Target, the bacterial transcriptional regulator MraZ: MFLGQYSHTIDSKNRLTIPARYRAALASGAAIVQGFECNLLVYTTETFQKLASRVSMHSTTNKEVRAMRRVLFGRASEVSLDSTGRILIPTFLQEYAELDTEVTIVGSGDYFEIWSKEGWVKELVSITDPEANAERFTAFDLSTG

Starting design, a 66-residue minibinder: MSEEKEKILKELLKAFRNYDAAYAEAMEFYRKYPDGSKSDEAKELRRKIRKAWKEMMILLIKFLAA

The two are predicted to dock like this:
């Protein structure tokens, strides 16, 4: 279970310090994948294998399906904690999420997310500015409801 | 498999091809311009990848649920 938010940095060797509270869950490895936003998702190897097995249950006679599987699993990055509690983030994933030196790690239950500091601030502003729209829609909804 | 599941699979494979094409376009740009990762062109190419990835994952989830 991954909870909370943490501020960390990526070092000159492309390694990110993982929060101490997360490290036991990652002891058997992790998978880093592209996020749906300008972010990365990190699963435990166990959780990622469960997701992967759902995809693998389908017939392999279709060669396009086999090609899709190879891309999905071949472009996921398996990583493990080093002795100092860091994981390597491949350069192509750092570029995908537009990461800089400072990152925010966000717990999301069964996985956690990696955001640039600026990207997370923008995401929070986008999520938590409902008041201008809520005021207009609330007044409108009451008049029509 | 059901007709509904086959239809979703066809859409998923089209989304996969779009994603793979967007990824390949970005990799070709980086090959031609190794120092161009901060350029507006590189950022736009990555936005295309993110959009295509999201569309593909939505269809994958739908396919697995069907």
């Amino acid at each position: 279970m991954f909870l909370g938010q943490y501020s960390h940095t990526i070092d000159s060797k492309n390694r990110l310090t993982i929060p101490a509270r997360y490290r036991a869950a990652l002891a058997s490895g992790a998978a880093i994948v592209q996020g749906f936003e300008c972010n990365l998702l990190v699963y435990t190897t166990e959780t990622f294998q469960k997701l992967a097995s759902r995809v693998s249950m389908h017939s392999t006679t279709n060669k396009e399906v086999r090609a899709m599987r190879r891309v999905l699993f071949g472009r996921a990055s398996e990583v493990s904690l080093d002795s100092t509690g860091r994981i390597l983030i491949p350069t192509f994933l750092q570029e995908y999420a537009e990461l800089d030196t400072e990152v925010t790690i966000v717990g999301s239950g069964d996985y956690f997310e990696i955001w640039s500091k600026e990207g997370w601030v923008k995401e929070l502003v986008s999520i938590t500015d409902p008041e201008a729209n809520a005021e207009r829609f609330t007044a409108f909804d009451l008049s029509t409801g | 498999m059901s007709e509904e599941k086959e239809k979703i699979l066809k859409e998923l494979l089209k989304a996969f091809r779009n994603y793979d094409a967007a990824y390949a376009e970005a990799m070709e740009f980086y090959r031609k311009y190794p120092d161009g990762s901060k350029s507006d062109e590189a950022k736009e190419l990555r936005r295309k990848i993110r959009k295509a990835w999201k569309e593909m994952m939505i269809l994958l989830i739908k396919f697995l649920a069907a």

The binder's two helices lay across a hydrophobic patch of MraZ formed by Phe36, Val55, Val65, Ala67, Met68, Val71 and Leu72. Around it were the target's Gln34, Arg54, His58, Glu64 and Arg75, and an acidic area where Glu37, Glu95 and Glu98 neighboured Cys38 and Tyr96. All structures and binding effects here were model predictions, and experiments might show something different.

The first variant carried D20L in helix 1, where Asp20 had formed a salt bridge with the target's Arg75. Judged against the starting design, it conferred improved predicted binding and became the working design. Leu20 only grazed the target's Val71, but the binder's Tyr23 gained a hydrogen bond to Arg75, and its Met57 and Leu60 settled against the target's Leu72. The binder's Leu9 and Tyr19 lost contact with the target's Val65 and Gln34, respectively. The benefit probably came from this rearrangement more than from the leucine's own contact.

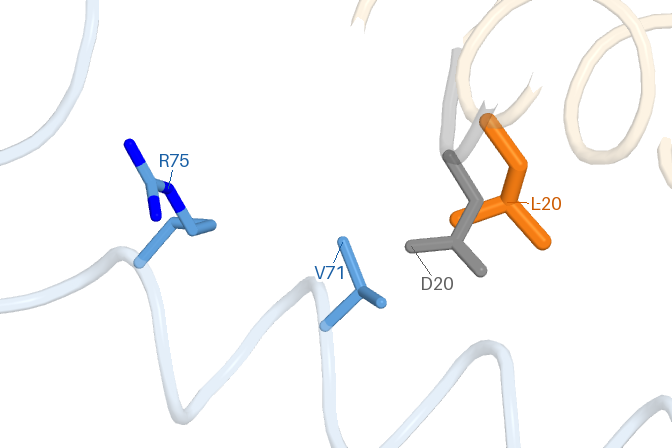
D20L beside the target's Val71 and Arg75, with the old side chain gray, the new one orange and target residues blue. The close-ups each come from a single predicted structure, whose polar contacts are dashed; the text follows the consensus of the predictions, so the two can differ.

In helix 2, R46Y replaced an arginine that paired with the target's Glu98 and hydrogen-bonded to the backbone of Glu95. Introducing it lowered predicted binding, so Arg46 stayed. The tyrosine rested against the target's Phe92, Glu95 and Tyr96, but this packing was apparently a poor substitute for a positive charge on an acidic surface.

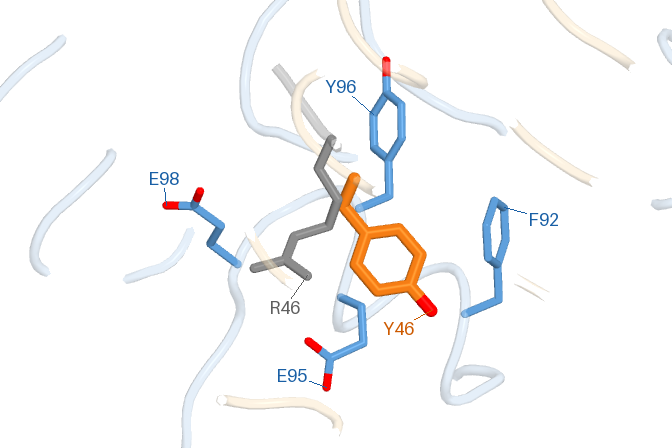
R46Y with the target's Phe92, Glu95, Tyr96 and Glu98.

One turn along, R50H changed an arginine that lay against the target's Cys38 and Tyr96, hydrogen-bonded to the Tyr96 backbone and formed a salt bridge with Glu98. The variant was modelled as about as good a binder as the working design and was not adopted. His50 preserved all of these contacts except the salt bridge, while the binder's Arg46 lost its bond to the target's Glu95 backbone. Neither lost interaction seemed essential.

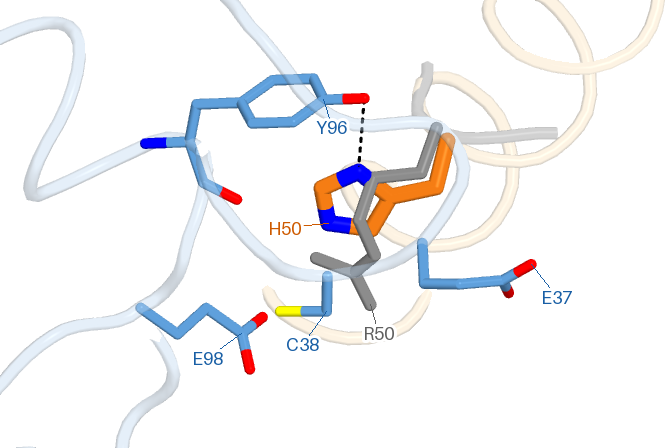
R50H with the target's Glu37, Cys38, Tyr96 and Glu98.

F16R altered a helix 1 phenylalanine that sat on the target's Ala67, Met68 and Val71. The change badly hurt predicted binding and was dropped. Arg16 reached the same residues, so the likely cost was placing a charge on a nonpolar surface. Among other shifts, the binder's Arg17 lost its salt bridge to the target's Glu64, and the binder's Trp53 and Met56 came away from the target's Leu72.

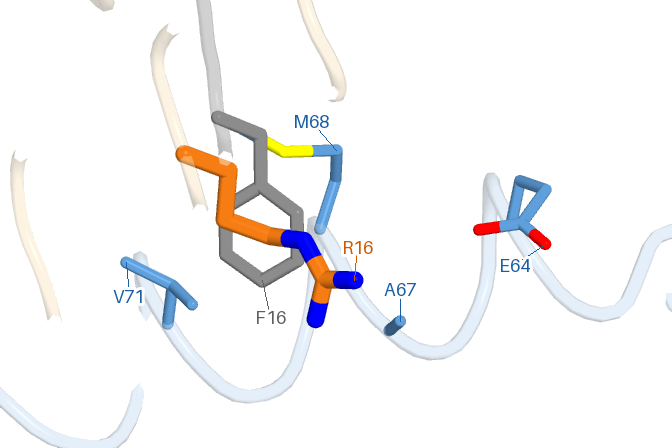
F16R with the target's Glu64, Ala67, Met68 and Val71.

Near the start of helix 1, K5V replaced a lysine that only brushed the target's His58 in the working design. Compared with that design, the mutation conferred diminished computed binding and was set aside. Val5 made no lasting contact, and the binder's Met56 lost its packing against the target's Leu72. Valine's short reach and its low preference for helices could both have contributed.

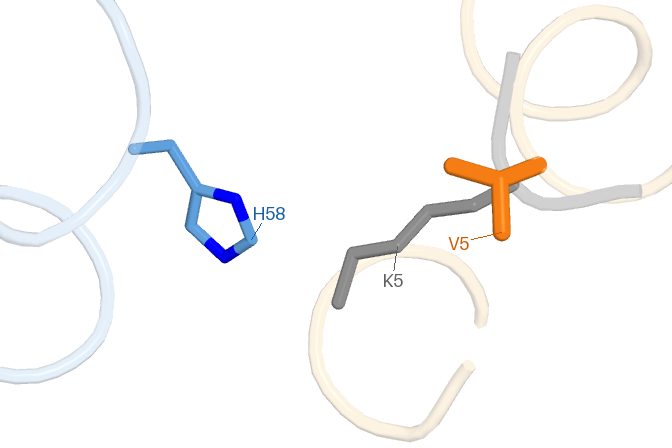
K5V beside the target's His58.

R50Y returned to the binder arginine that engaged the target's Cys38, Tyr96 and Glu98. Introducing tyrosine sharply lowered predicted binding, and Arg50 was retained. The binder could no longer be placed reliably on the target, leaving no new contacts to interpret. Since histidine had been tolerated without the salt bridge, a poor fit of the larger ring was a likelier cause than the lost charge.

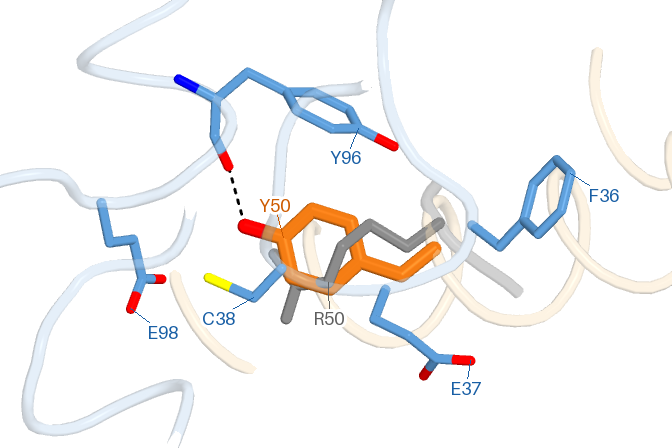
R50Y with the target's Phe36, Glu37, Cys38, Tyr96 and Glu98.

W53T exchanged the helix 2 tryptophan that rested on the target's Gln34 and Leu72. This variant was predicted to be a far worse binder than the working design and was discarded. Its bound arrangement was too uncertain to describe. A small, polar threonine presumably could not fill the space that the indole ring had occupied in the middle of the interface.

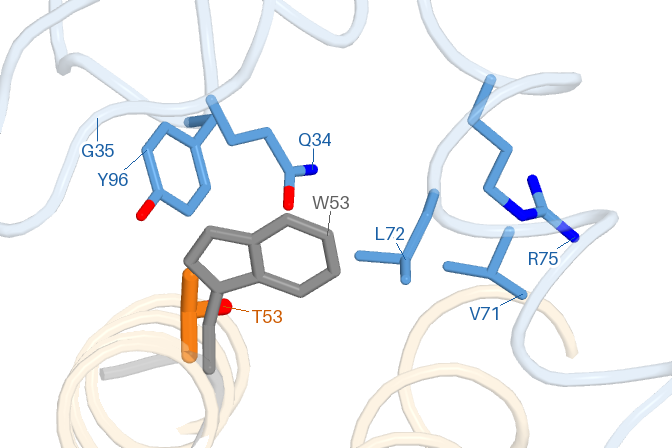
W53T with the target's Gln34, Gly35, Val71, Leu72, Arg75 and Tyr96.

At the end of helix 2, A65N replaced an alanine in marginal contact with the target's Arg54. The change helped predicted binding and joined D20L in the working design. Asn65 formed a hydrogen bond to Arg54, as did the backbone of the binder's Leu64. Giving the arginine these polar partners probably secured the tip of the helix.

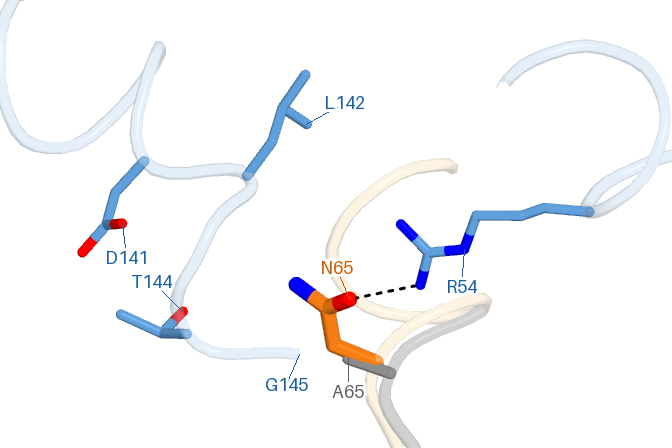
A65N with the target's Arg54, Asp141, Leu142, Thr144 and Gly145.

K5V was then tried on the updated working design, in which Lys5 still touched the target's His58 only lightly. Judged against this design, it again conferred diminished predicted binding and was left out. Val5 found no steady partner, and this time no other contacts changed. That suggested a cause local to position 5, although so faint a contact explained the loss only in part.

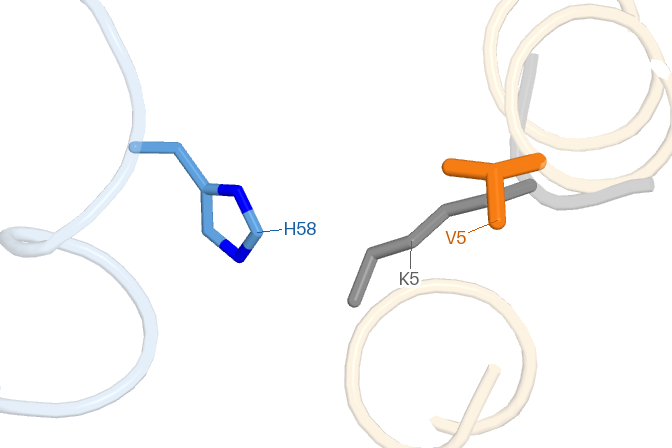
K5V next to the target's His58.

K62I changed a helix 2 lysine that had no persistent contact with MraZ. Introducing it left computed binding essentially intact, and the working design kept Lys62. The isoleucine did not engage the target either, so its added hydrophobic surface seemingly had nothing to act on.

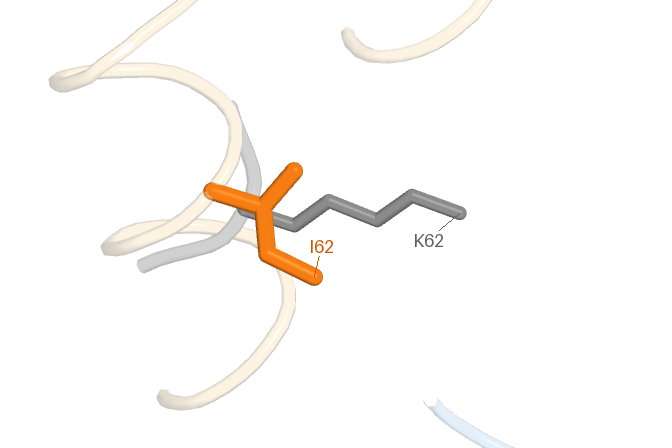
K62I, with no target residue close enough to be drawn.

Toward the end of helix 1, Y30K replaced a tyrosine that likewise lacked a steady partner on the target. The variant was predicted to be a better binder than the working design, and the mutation was carried forward with D20L and A65N. Lys30 formed a salt bridge with the target's Glu95 while the other contacts held. A long, positively charged side chain appeared to extend the interface into the acidic area.

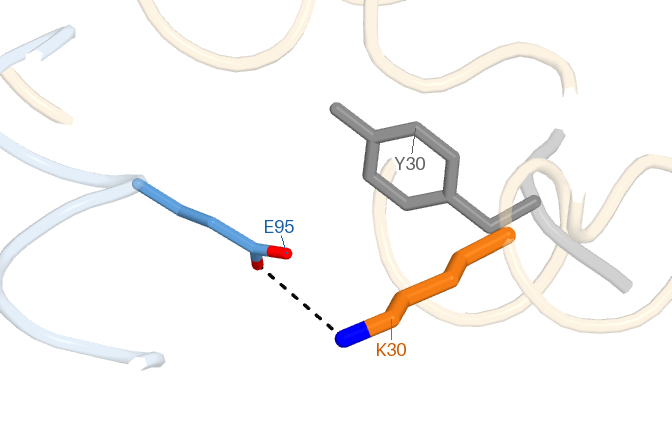
Y30K beside the target's Glu95.

W53F revisited the binder's tryptophan, which now lay against the target's Gln34, Leu72 and Arg75 and hydrogen-bonded to the Gln34 backbone. The change hurt modelled binding and was not kept. Phe53 touched the target's Gln34 and Phe36 but could not make the hydrogen bond, and it lost contact with Leu72, as did the binder's Met57 and Leu60. Together with the threonine result, this suggested that an aromatic ring did part of the job, while tryptophan's full size and ring NH did the rest.

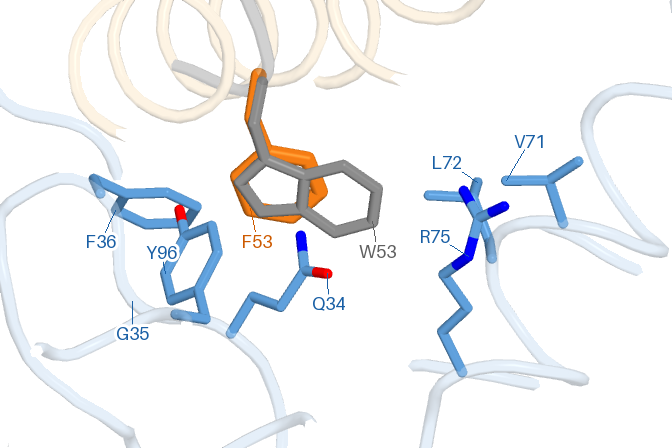
W53F with the target's Gln34, Gly35, Phe36, Val71, Leu72, Arg75 and Tyr96.

In helix 1, Y23D replaced the tyrosine that leaned on the target's Arg75 and hydrogen-bonded to it. Relative to the working design, it conferred no clear change in predicted binding, and Tyr23 remained. Despite its opposite charge, Asp23 made no stable contact with Arg75 or any other target residue. The tyrosine's interactions may therefore have been worth less than they looked.

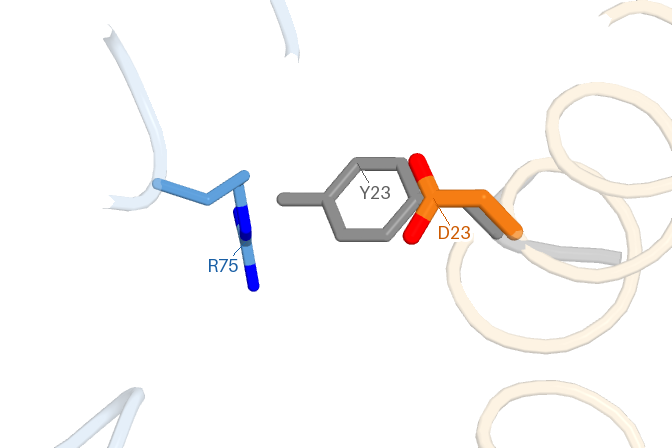
Y23D beside the target's Arg75.

S37R fell in the loop between the binder's helices, where Ser37 had no regular contact with the target. Introducing it left predicted binding about where it was, and it was not taken up. Arg37 merely skimmed the target's Glu95. The binder's Trp53 gained contact with the target's Tyr96, while the binder's Tyr23 and Arg46 each gave up an interaction. Positive charge near the acidic area apparently added little without a well-formed salt bridge.

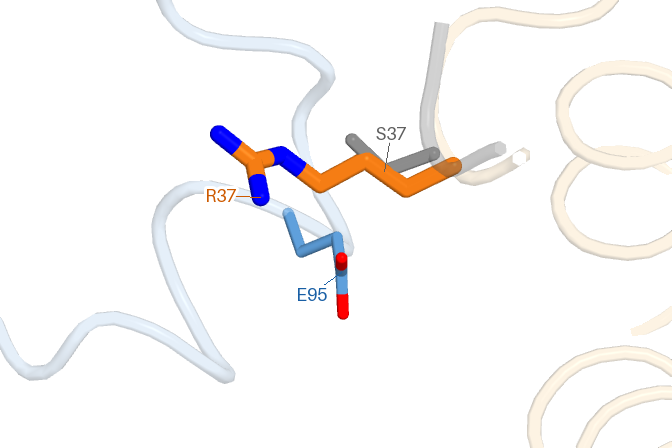
S37R beside the target's Glu95.

Late in helix 2, F63S replaced a phenylalanine that pressed against the target's His58. The variant was computed to be a worse binder than the working design, so Phe63 stayed. Ser63 hydrogen-bonded to His58 instead, and the binder's Ile61 lost contact with the target's Phe36. The small polar contact probably could not make up for the ring's packing.

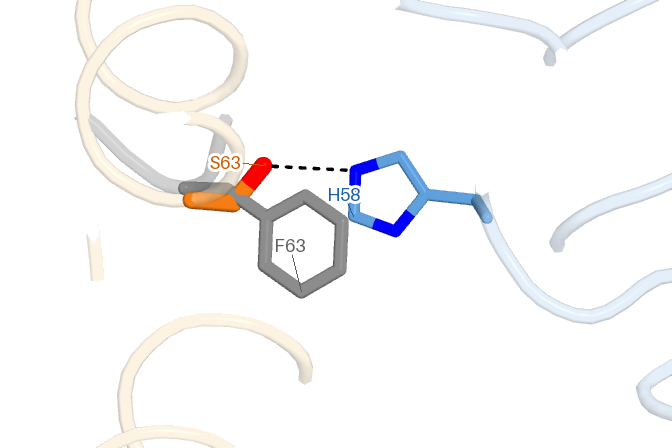
F63S beside the target's His58.

L12F changed a helix 1 leucine that nestled against the target's Met68. The mutation hurt predicted binding and was dropped. Phe12 reached the target's Ala67, Met68 and Val71, but the binder shifted on the site. Although its Leu9 and Trp53 gained contacts, its Leu13, Phe16 and Arg17 lost theirs with the target's Val65, Met68 and Glu64, respectively. The larger ring seemed to crowd an already well-fitted patch.

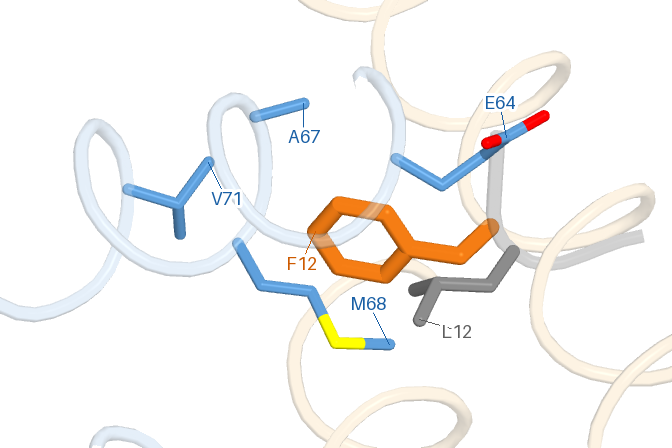
L12F with the target's Glu64, Ala67, Met68 and Val71.

The best design overall combined D20L, Y30K and A65N. It was predicted to bind far better than the starting design, and its interface was modelled with confidence.

Final design: MSEEKEKILKELLKAFRNYLAAYAEAMEFKRKYPDGSKSDEAKELRRKIRKAWKEMMILLIKFLNA

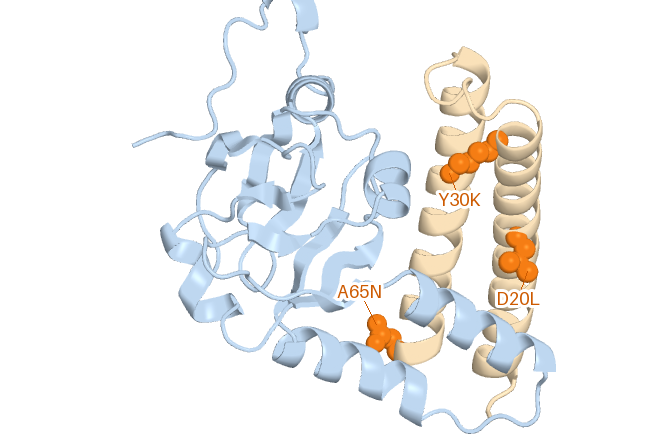
The whole final complex, with MraZ pale blue, the binder pale orange and the side chains changed by D20L, Y30K and A65N as orange spheres.

Against MraZ, the predictions favored a closely fitted hydrophobic core. On the binder, this meant leucine at 12 and phenylalanine at 16 over the target helix bearing Met68, tryptophan at 53 against the target's Gln34 and Leu72, and phenylalanine at 63 on the target's His58. The binder's Leu13, Met57, Leu60, Ile61 and Leu64 added packing but were never varied. Leucine was preferred to aspartate at binder position 20, even at the cost of a salt bridge.

Around that core, the predictions favored polar side chains that reached a definite partner: the binder's Lys30 and Arg46 for the target's Glu95 and Glu98, its Asn65 for the target's Arg54, and its Lys5 for the target's His58, a pair that was hydrogen-bonded in the final model. Binder position 50 accepted arginine or histidine, and the mutations tried at 23, 37 and 62 made little difference. The changes to avoid most, by predicted binding, were arginine at 16, tyrosine at 50 and threonine at 53, followed by valine at 5, phenylalanine at 12 or 53, tyrosine at 46 and serine at 63.